Side-chain changes in a minibinder for RimM

The target is ribosome maturation factor RimM from an Oscillospiraceae bacterium.

Target sequence: MKQYLETAKIVATHGIRGEVRCQYFCDSAELLCEFEELYLDKNGENPVEITRAYPHKNVVIMKIAGIDAVEAAQKLVGKTLYMNRDDLELPDGVYYIQDIIGLTVKDIDSGEVYGKISEVYQNGATDVYSIKKENGAELMFPCIDEVVKKIDLGAGEMLIKPLEGLFDED

Starting binder sequence: SSKKLAKIIIDMQIEFYENLFNISYDELKEKIYEKLGLNEEEKKKFEALIMRVQVLLVKAQSQGLTEEEIEKIIKKLREKKEKLDF

Predicted starting complex, target first:
């Protein structure tokens, strides 16, 4: 599980007073503008303070503290900005689909490995997780407490207790 | 018997597709349990099979089907149900 997530890329300078133009990778320009602290590396070792940000055409114009001239801003062009995962607030038991895809699914009782999550189907009420096997088989189960017992993003695992017959074919 | 349950599941799927935007899985499930008069022991016996219908329905709802695609699915389900008698 990545602690710091790619959220934008600095693609150009803006003006002469140190602002930069950012392509955003999150859901919207407005969301990117909400962050007051971002990071210039994937390990969170190089924090930067964002003192002003606003949408402009198809990018975000961003002012970084301490970057006050075009020459300093130019040195940042090409760098990726990362956000701290801890700055994201999700309700307990709610996960990003990107964090669910690729988890190894194991039986909580037997330890049997069913495979890796390849797809999430959503209908607005119940999520369904899918394991598509190389032989063309698809194992599907609902994300409900009776079936999904633990999601461990750090270990890259999901523990399930499927009812007997859930994965049988007709 | 397993043929009786299979026909009931097919009927649930047909009713769902005919009402795709107007019925939830929970509503459909309760309708079937009530129609069959299942007690709590019988509900547990069928639980895995009913859950298999749930996951198929959620997948179908996520895919955004046209009216023509829905009609083809219903036609195939009716044909499958008729074949259970042979």
């Amino acid at each position: 599980m990545k602690q710091y997530l790619e959220t934008a890329k600095i693609v150009a300078t803006h003006g002469i007073r140190g602002e930069v133009r950012c392509q955003y990778f999150c859901d919207s320009a407005e969301l990117l503008c909400e962050f007051e602290e971002l990071y210039l590396d994937k390990n969170g070792e190089n924090p930067v303070e964002i003192t002003r940000a606003y949408p402009h055409k198809n990018v975000v114009i961003m002012k970084i503290a301490g970057i006050d001239a075009v020459e300093a801003a130019q040195k940042l062009v090409g760098k990726t900005l990362y956000m701290n995962r801890d700055d994201l607030e999700l309700p307990d038991g709610v996960y990003y689909i990107q964090d669910i895809i690729g988890l190894t699914v194991k039986d909580i009782d037997s330890g049997e490995v069913y495979g890796k999550i390849s797809e999430v189907y959503q209908n607005g009420a119940t999520d369904v997780y899918s394991i598509k096997k190389e032989n063309g088989a698809e194992l599907m189960f609902p994300c409900i407490d009776e079936v999904v017992k633990k999601i461990d993003l750090g270990a890259g695992e999901m523990l399930i207790k499927p009812l007997e017959g859930l994965f049988d074919e007709d | 018997s397993s043929k009786k349950l299979a026909k009931i599941i097919i009927d649930m799927q047909i009713e769902f597709y005919e009402n795709l935007f107007n019925i939830s899985y929970d509503e459909l499930k309760e309708k079937i349990y009530e129609k069959l008069g299942l007690n709590e022991e019988e509900k547990k016996k069928f639980e895995a099979l009913i859950m298999r219908v749930q996951v198929l329905l959620v997948k179908a709802q996520s895919q955004g089907l046209t009216e023509e695609e829905i009609e083809k699915i219903i036609k195939k389900l009716r044909e499958k149900k008729e074949k259970l008698d042979f």

Every structure here, and every rise, fall or lack of movement in binding, is computed rather than measured.

Round 1 changes E47->D in the binder's third helix, where the glutamate rests against target L163. The variant is predicted to bind as tightly as its parent, the starting design, which stays in place. The shorter aspartate only grazes L163, suggesting that this contact contributes little.

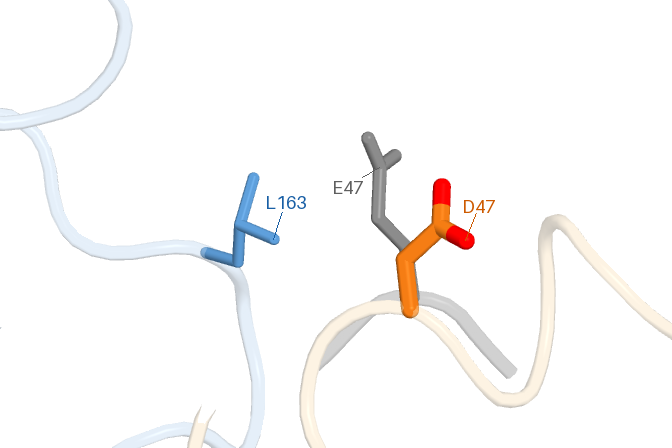
E47->D beside target L163, with the old side chain gray, the new one orange and target residues blue. In every panel, a dashed line is a polar contact in that particular model; the text follows the consensus of the predictions, so the two can differ.

Round 2 tries R52->L. This binder arginine lies against target L166, hydrogen-bonds to the backbone of D168 and forms a salt bridge with D170. Predicted binding goes down. No reliable pose emerges, but leucine can make neither polar interaction, which may explain the loss.

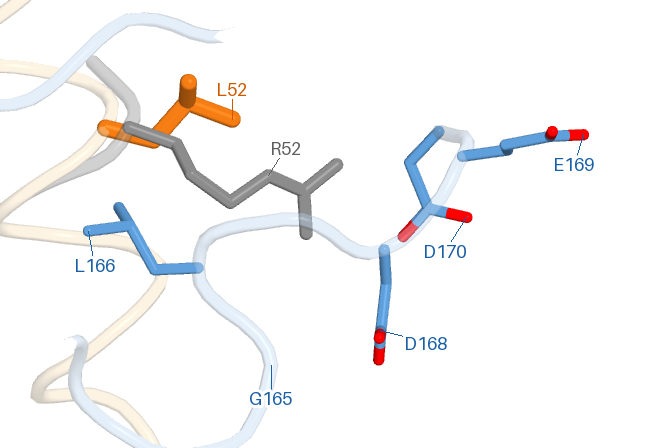
R52->L with target L166, D168 and D170.

Round 3 makes A48->K, where the binder's alanine sits against target G165. The model suggests that affinity ends up far lower than before. The variant's placement is uncertain; a long lysine probably cannot fit where the helix comes so close to the target's backbone.

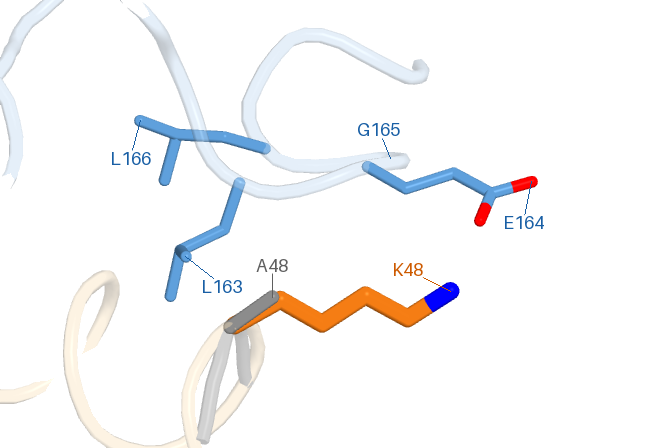
A48->K with target residues L163 to L166.

Round 4 tests V58->F, at a binder valine nestled among target Y121, Q122, N123 and V128. For predicted binding, the change is harmful. The model cannot place the variant with confidence, and the ring may simply be too large for the space.

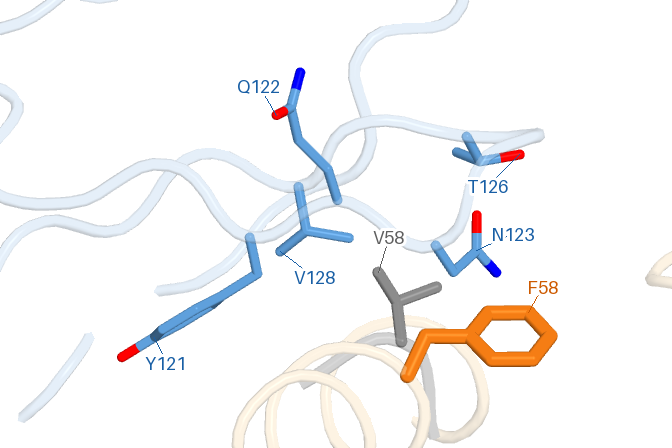
V58->F laid onto the parent's pose, with target Y121, Q122, N123 and V128.

Round 5 puts R52->H in place of the arginine that reaches target L166, D168 and D170. The modelled complex is less tight than the parent's, and its geometry is uncertain. Histidine can hydrogen-bond, but it is shorter and mostly uncharged, so it is probably a poor partner for this acidic tail.

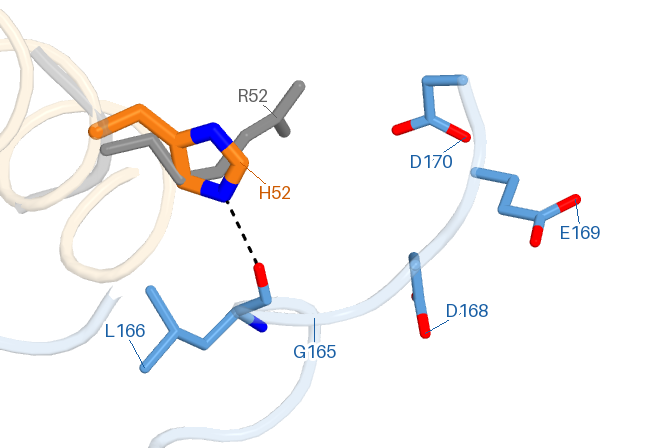
R52->H with target L166, D168 and D170.

Round 6 makes K59->D. The binder's lysine lies along target Y121 and M140 and pairs with E138. Predicted binding drops sharply, leaving no dependable pose. Aspartate likely gives up the packing of the long chain while bringing a negative charge toward E138.

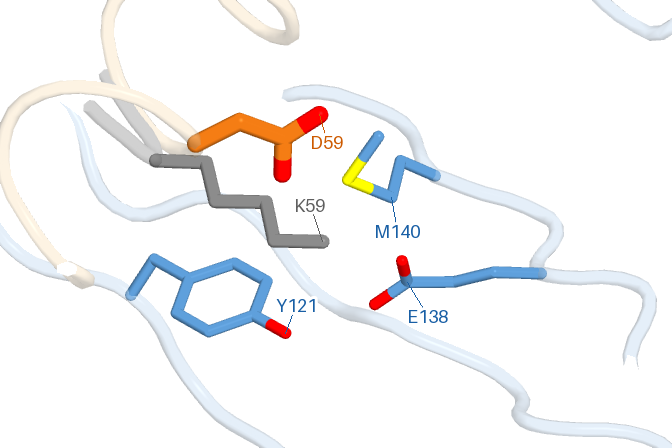
K59->D laid onto the parent's pose, with target Y121, E138 and M140.

Round 7 tries R52->N, again replacing the binder's link to target L166, D168 and D170. The model puts affinity lower than before and settles on no clear pose. Leucine, histidine and asparagine all fall short, which suggests that arginine's combination of reach and positive charge is what counts.

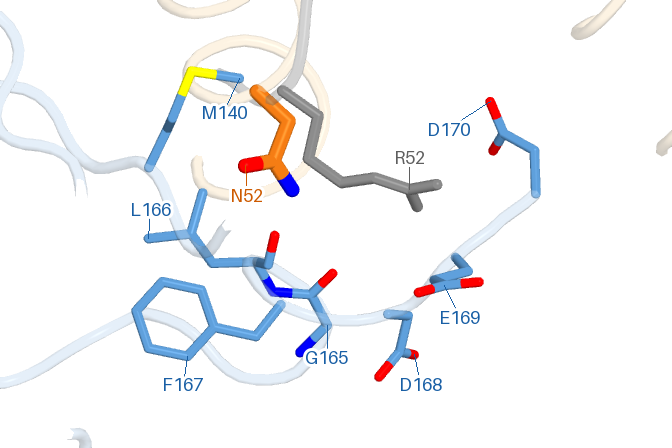
R52->N laid onto the parent's pose, with target M140 and residues G165 to D170.

Round 8 changes Q61->G, at a binder glutamine that touches and hydrogen-bonds to target N123. The change is predicted to be beneficial, and the variant becomes the parent. Glycine makes no lasting contact, but new backbone hydrogen bonds appear elsewhere: binder F21 and I23 to target N123, and binder Y25 to target T126. Removing the glutamine plausibly frees N123 and lets the two loops meet.

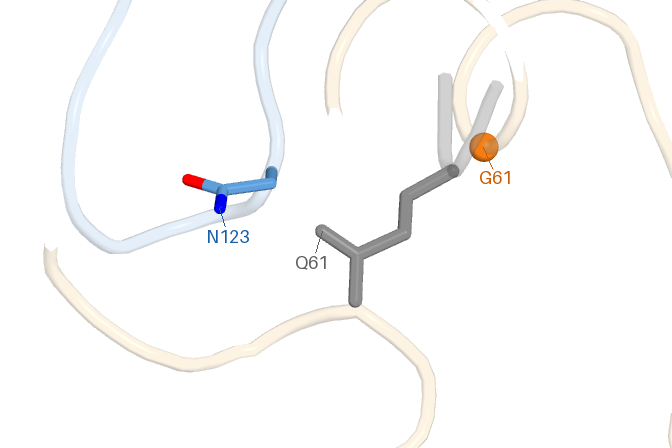
Q61->G beside target N123.

Round 9 tests M51->V. The binder's methionine fills a hydrophobic patch formed by target P142, V147, L163 and L166. The variant is expected to bind far less tightly than the parent. Its pose is unresolved, but valine, short and branched, probably cannot reach across the patch.

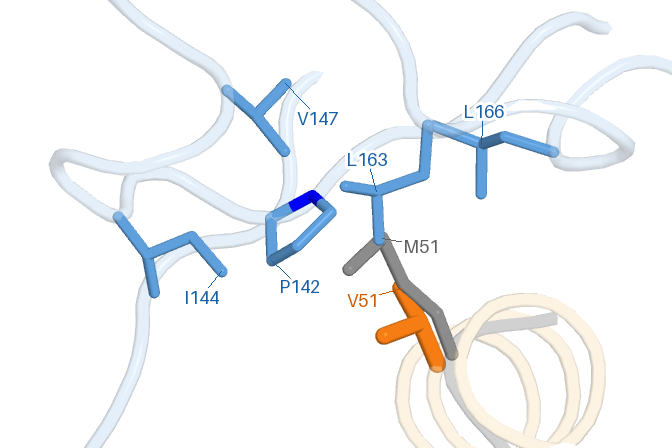
M51->V with target P142, V147, L163 and L166.

Round 10 makes N22->D in the binder's loop, where asparagine just brushes target N123, G124 and A125. Computed binding falls. Aspartate packs against G124 and hydrogen-bonds to the backbone of A125, but binder I23 loses its bond to target N123, and binder Y25 loses both its bond and its packing with target T126. The local gain seems to cost more in neighbouring contacts than it brings.

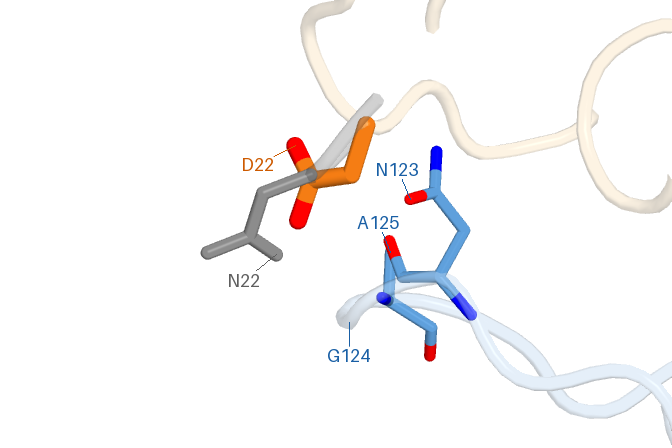
N22->D with target N123, G124 and A125.

Round 11 tries K59->G, removing the binder side chain that meets target Y121, M140 and E138. The model leaves affinity far lower than before, with no trustworthy pose. Glycine brings no repelling charge, so losing lysine's packing and salt bridge may be damaging enough, though glycine can also loosen a helix.

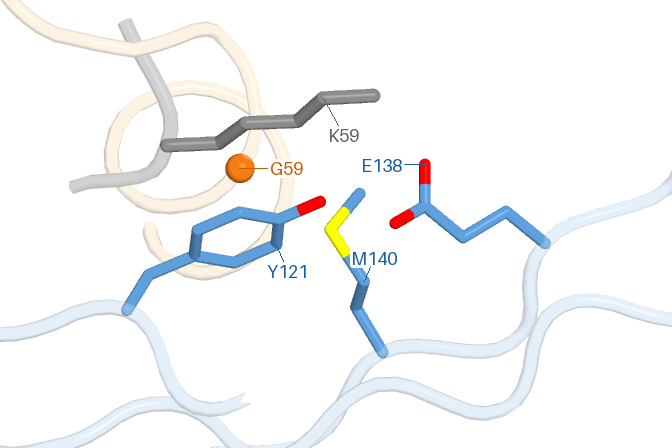
K59->G laid onto the parent's pose, with target Y121, E138 and M140.

Round 12 changes V58->I, where the parent's valine touches target Y121, N123 and V128. The predicted effect on binding is harmful. Isoleucine keeps those neighbours and adds T126, so the contacts alone do not explain the result. Together with the phenylalanine result, it suggests a space already filled by valine.

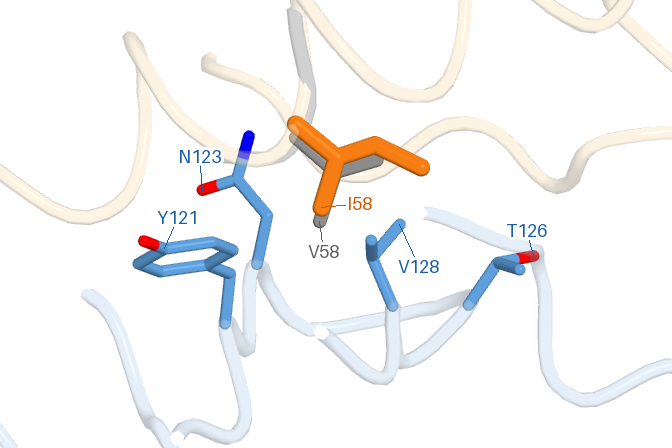
V58->I with the old binder laid onto the new pose, among target Y121, N123, T126 and V128.

Round 13 makes Q54->F, at a binder glutamine that only skims target T126, V128 and P142. The modelled complex is tighter than the parent's, and the change is carried forward. Phenylalanine packs against T126 and P142, and binder N22 now settles against target G124. The ring likely covers nonpolar surface that glutamine leaves underused.

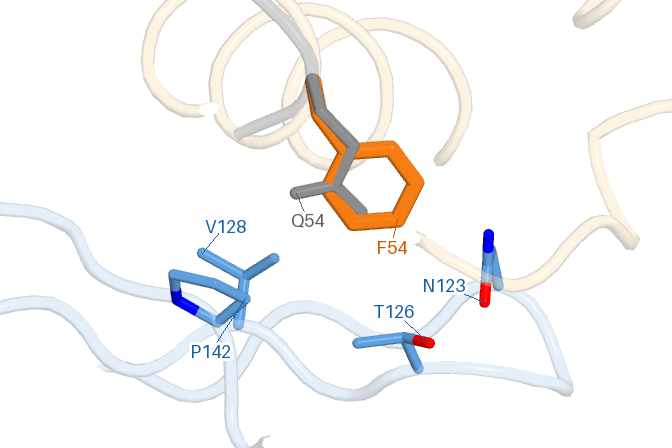
Q54->F with target N123, T126, V128 and P142.

Round 14 tests M51->K, replacing the methionine that sits among target P142, V147, L163 and L166. Predicted binding falls steeply, and the model finds no convincing arrangement. Lysine has the length that valine lacks, but would probably bury a charge among hydrophobic residues. The position appears to need both reach and nonpolar character.

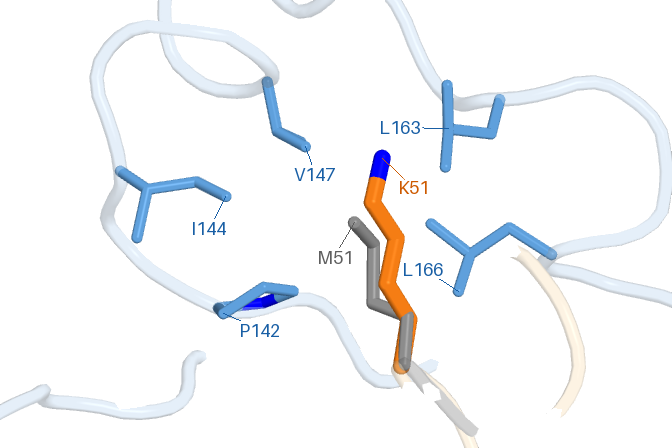
M51->K laid onto the parent's pose, with target P142, V147, L163 and L166.

Round 15 changes F21->M in the binder's loop, where the residue hydrogen-bonds to target N123 through its backbone. The model suggests higher affinity than before, and this variant becomes the parent. Methionine keeps that bond, while binder N22 stops packing against target G124 and binder V58 against target Q122. These contacts do not account for the gain; perhaps the flexible side chain lets the loop sit more comfortably.

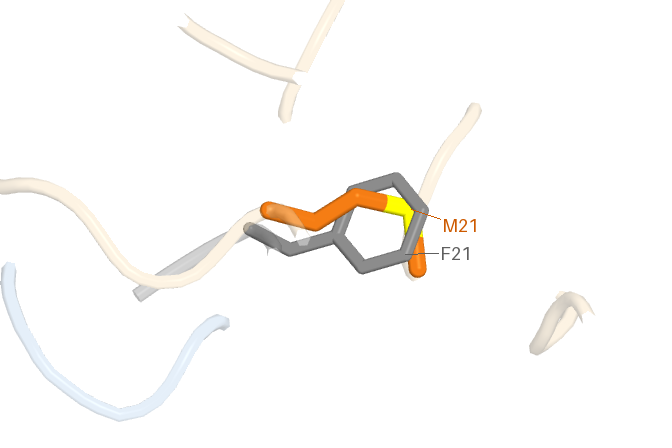
F21->M, with no target residue close enough to be drawn.

Round 16 tries N22->G, where the binder's asparagine lightly touches target N123, G124 and A125. For predicted binding, the change is inconsequential, and it is not kept. Glycine still grazes N123 and A125. Binder Y25 gains packing with target T126 and binder R52 regains its salt bridge with target D170, apparently to no net benefit.

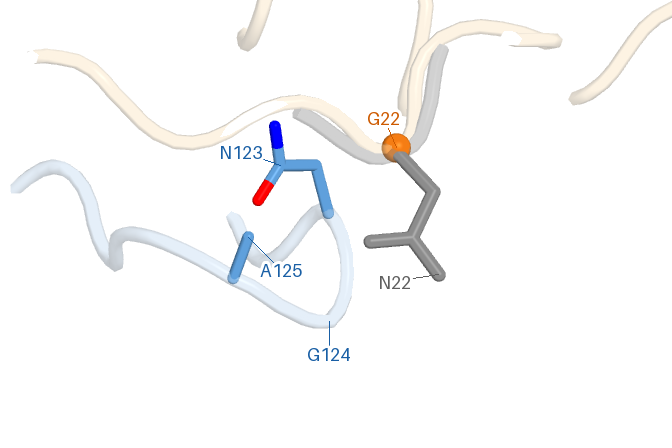
N22->G with target N123, G124 and A125.

Round 17 makes K76->E in the binder's fourth helix, at a lysine with no persistent target contact. The variant is predicted to bind about as tightly as the parent, which is retained. Glutamate also stays clear of the target, presumably why reversing the charge matters so little.

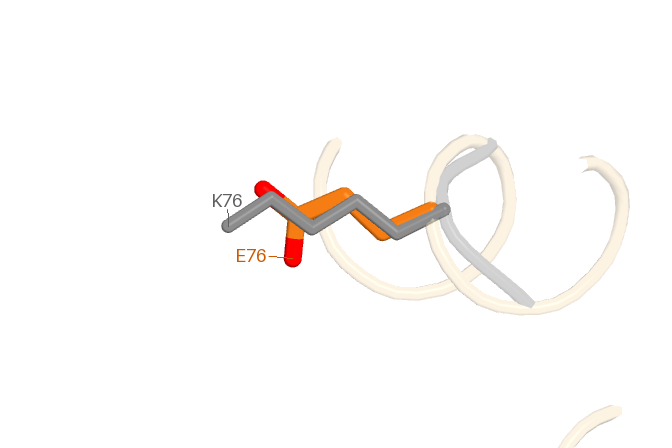
K76->E with the old binder laid onto the new pose and no target residue near enough to draw.

Round 18 tests N22->A, at the binder asparagine that skims target N123, G124 and A125. Computed binding stays put, and so does the parent. Alanine just reaches N123, and binder Y25 gains packing with target T126. The asparagine side chain seems dispensable, although the aspartate result shows that not every replacement is harmless.

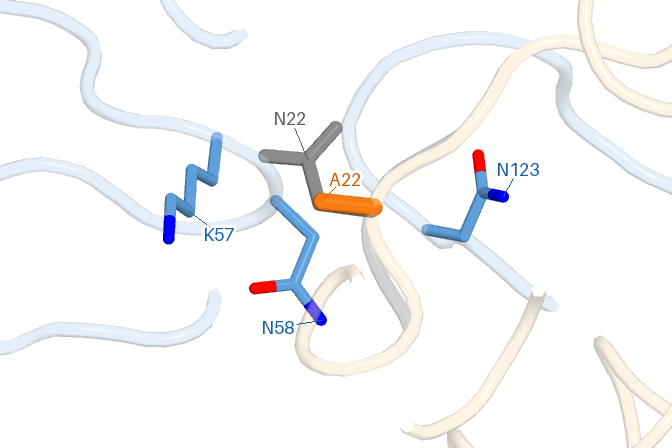
N22->A with the old binder laid onto the new pose, beside target K57, N58 and N123.

The best design is the round 15 variant, carrying Q61->G, Q54->F and F21->M. It is predicted to bind far better than the starting design, with a confidently modelled interface.

Final binder sequence: SSKKLAKIIIDMQIEFYENLMNISYDELKEKIYEKLGLNEEEKKKFEALIMRVFVLLVKAGSQGLTEEEIEKIIKKLREKKEKLDF

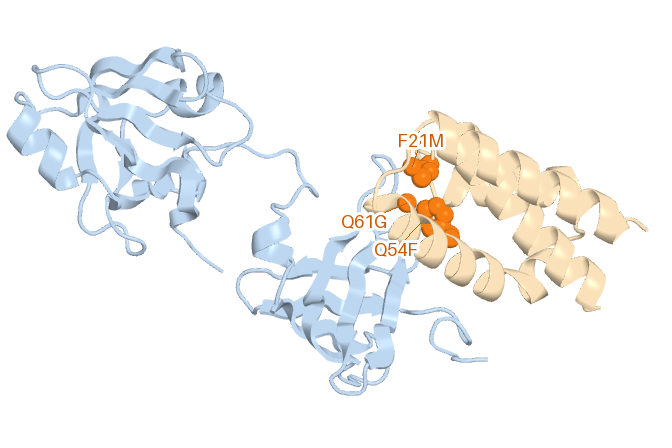
The final complex, with the target pale blue, the binder pale orange and the side chains that differ from the start as orange spheres.

The predictions favor a binder whose third helix lays well-fitted nonpolar side chains on the target. Binder position 51 wants a long, uncharged chain such as methionine for target P142, V147, L163 and L166, and position 54 suits an aromatic ring over target T126 and P142. Small residues are preferred where space looks tight: alanine at 48 against target G165, and valine at 58 against target Y121, N123 and V128. Binder V55, never varied, packs between them on target V128, M140, F141 and P142.

Long, positive side chains are favored alongside this core: binder K59 for target Y121, M140 and E138, and binder R52 for target L166 and the nearby backbone, although its salt bridge to D170 comes and goes. Glycine at binder position 61 appears to let the backbone of binder residues 21, 23 and 25 engage target N123 and T126, and methionine is preferred to phenylalanine at 21. The predictions argue against extra bulk at binder positions 48 and 58, a short or charged residue at 51, shorter replacements at 52 or 59, and aspartate at 22.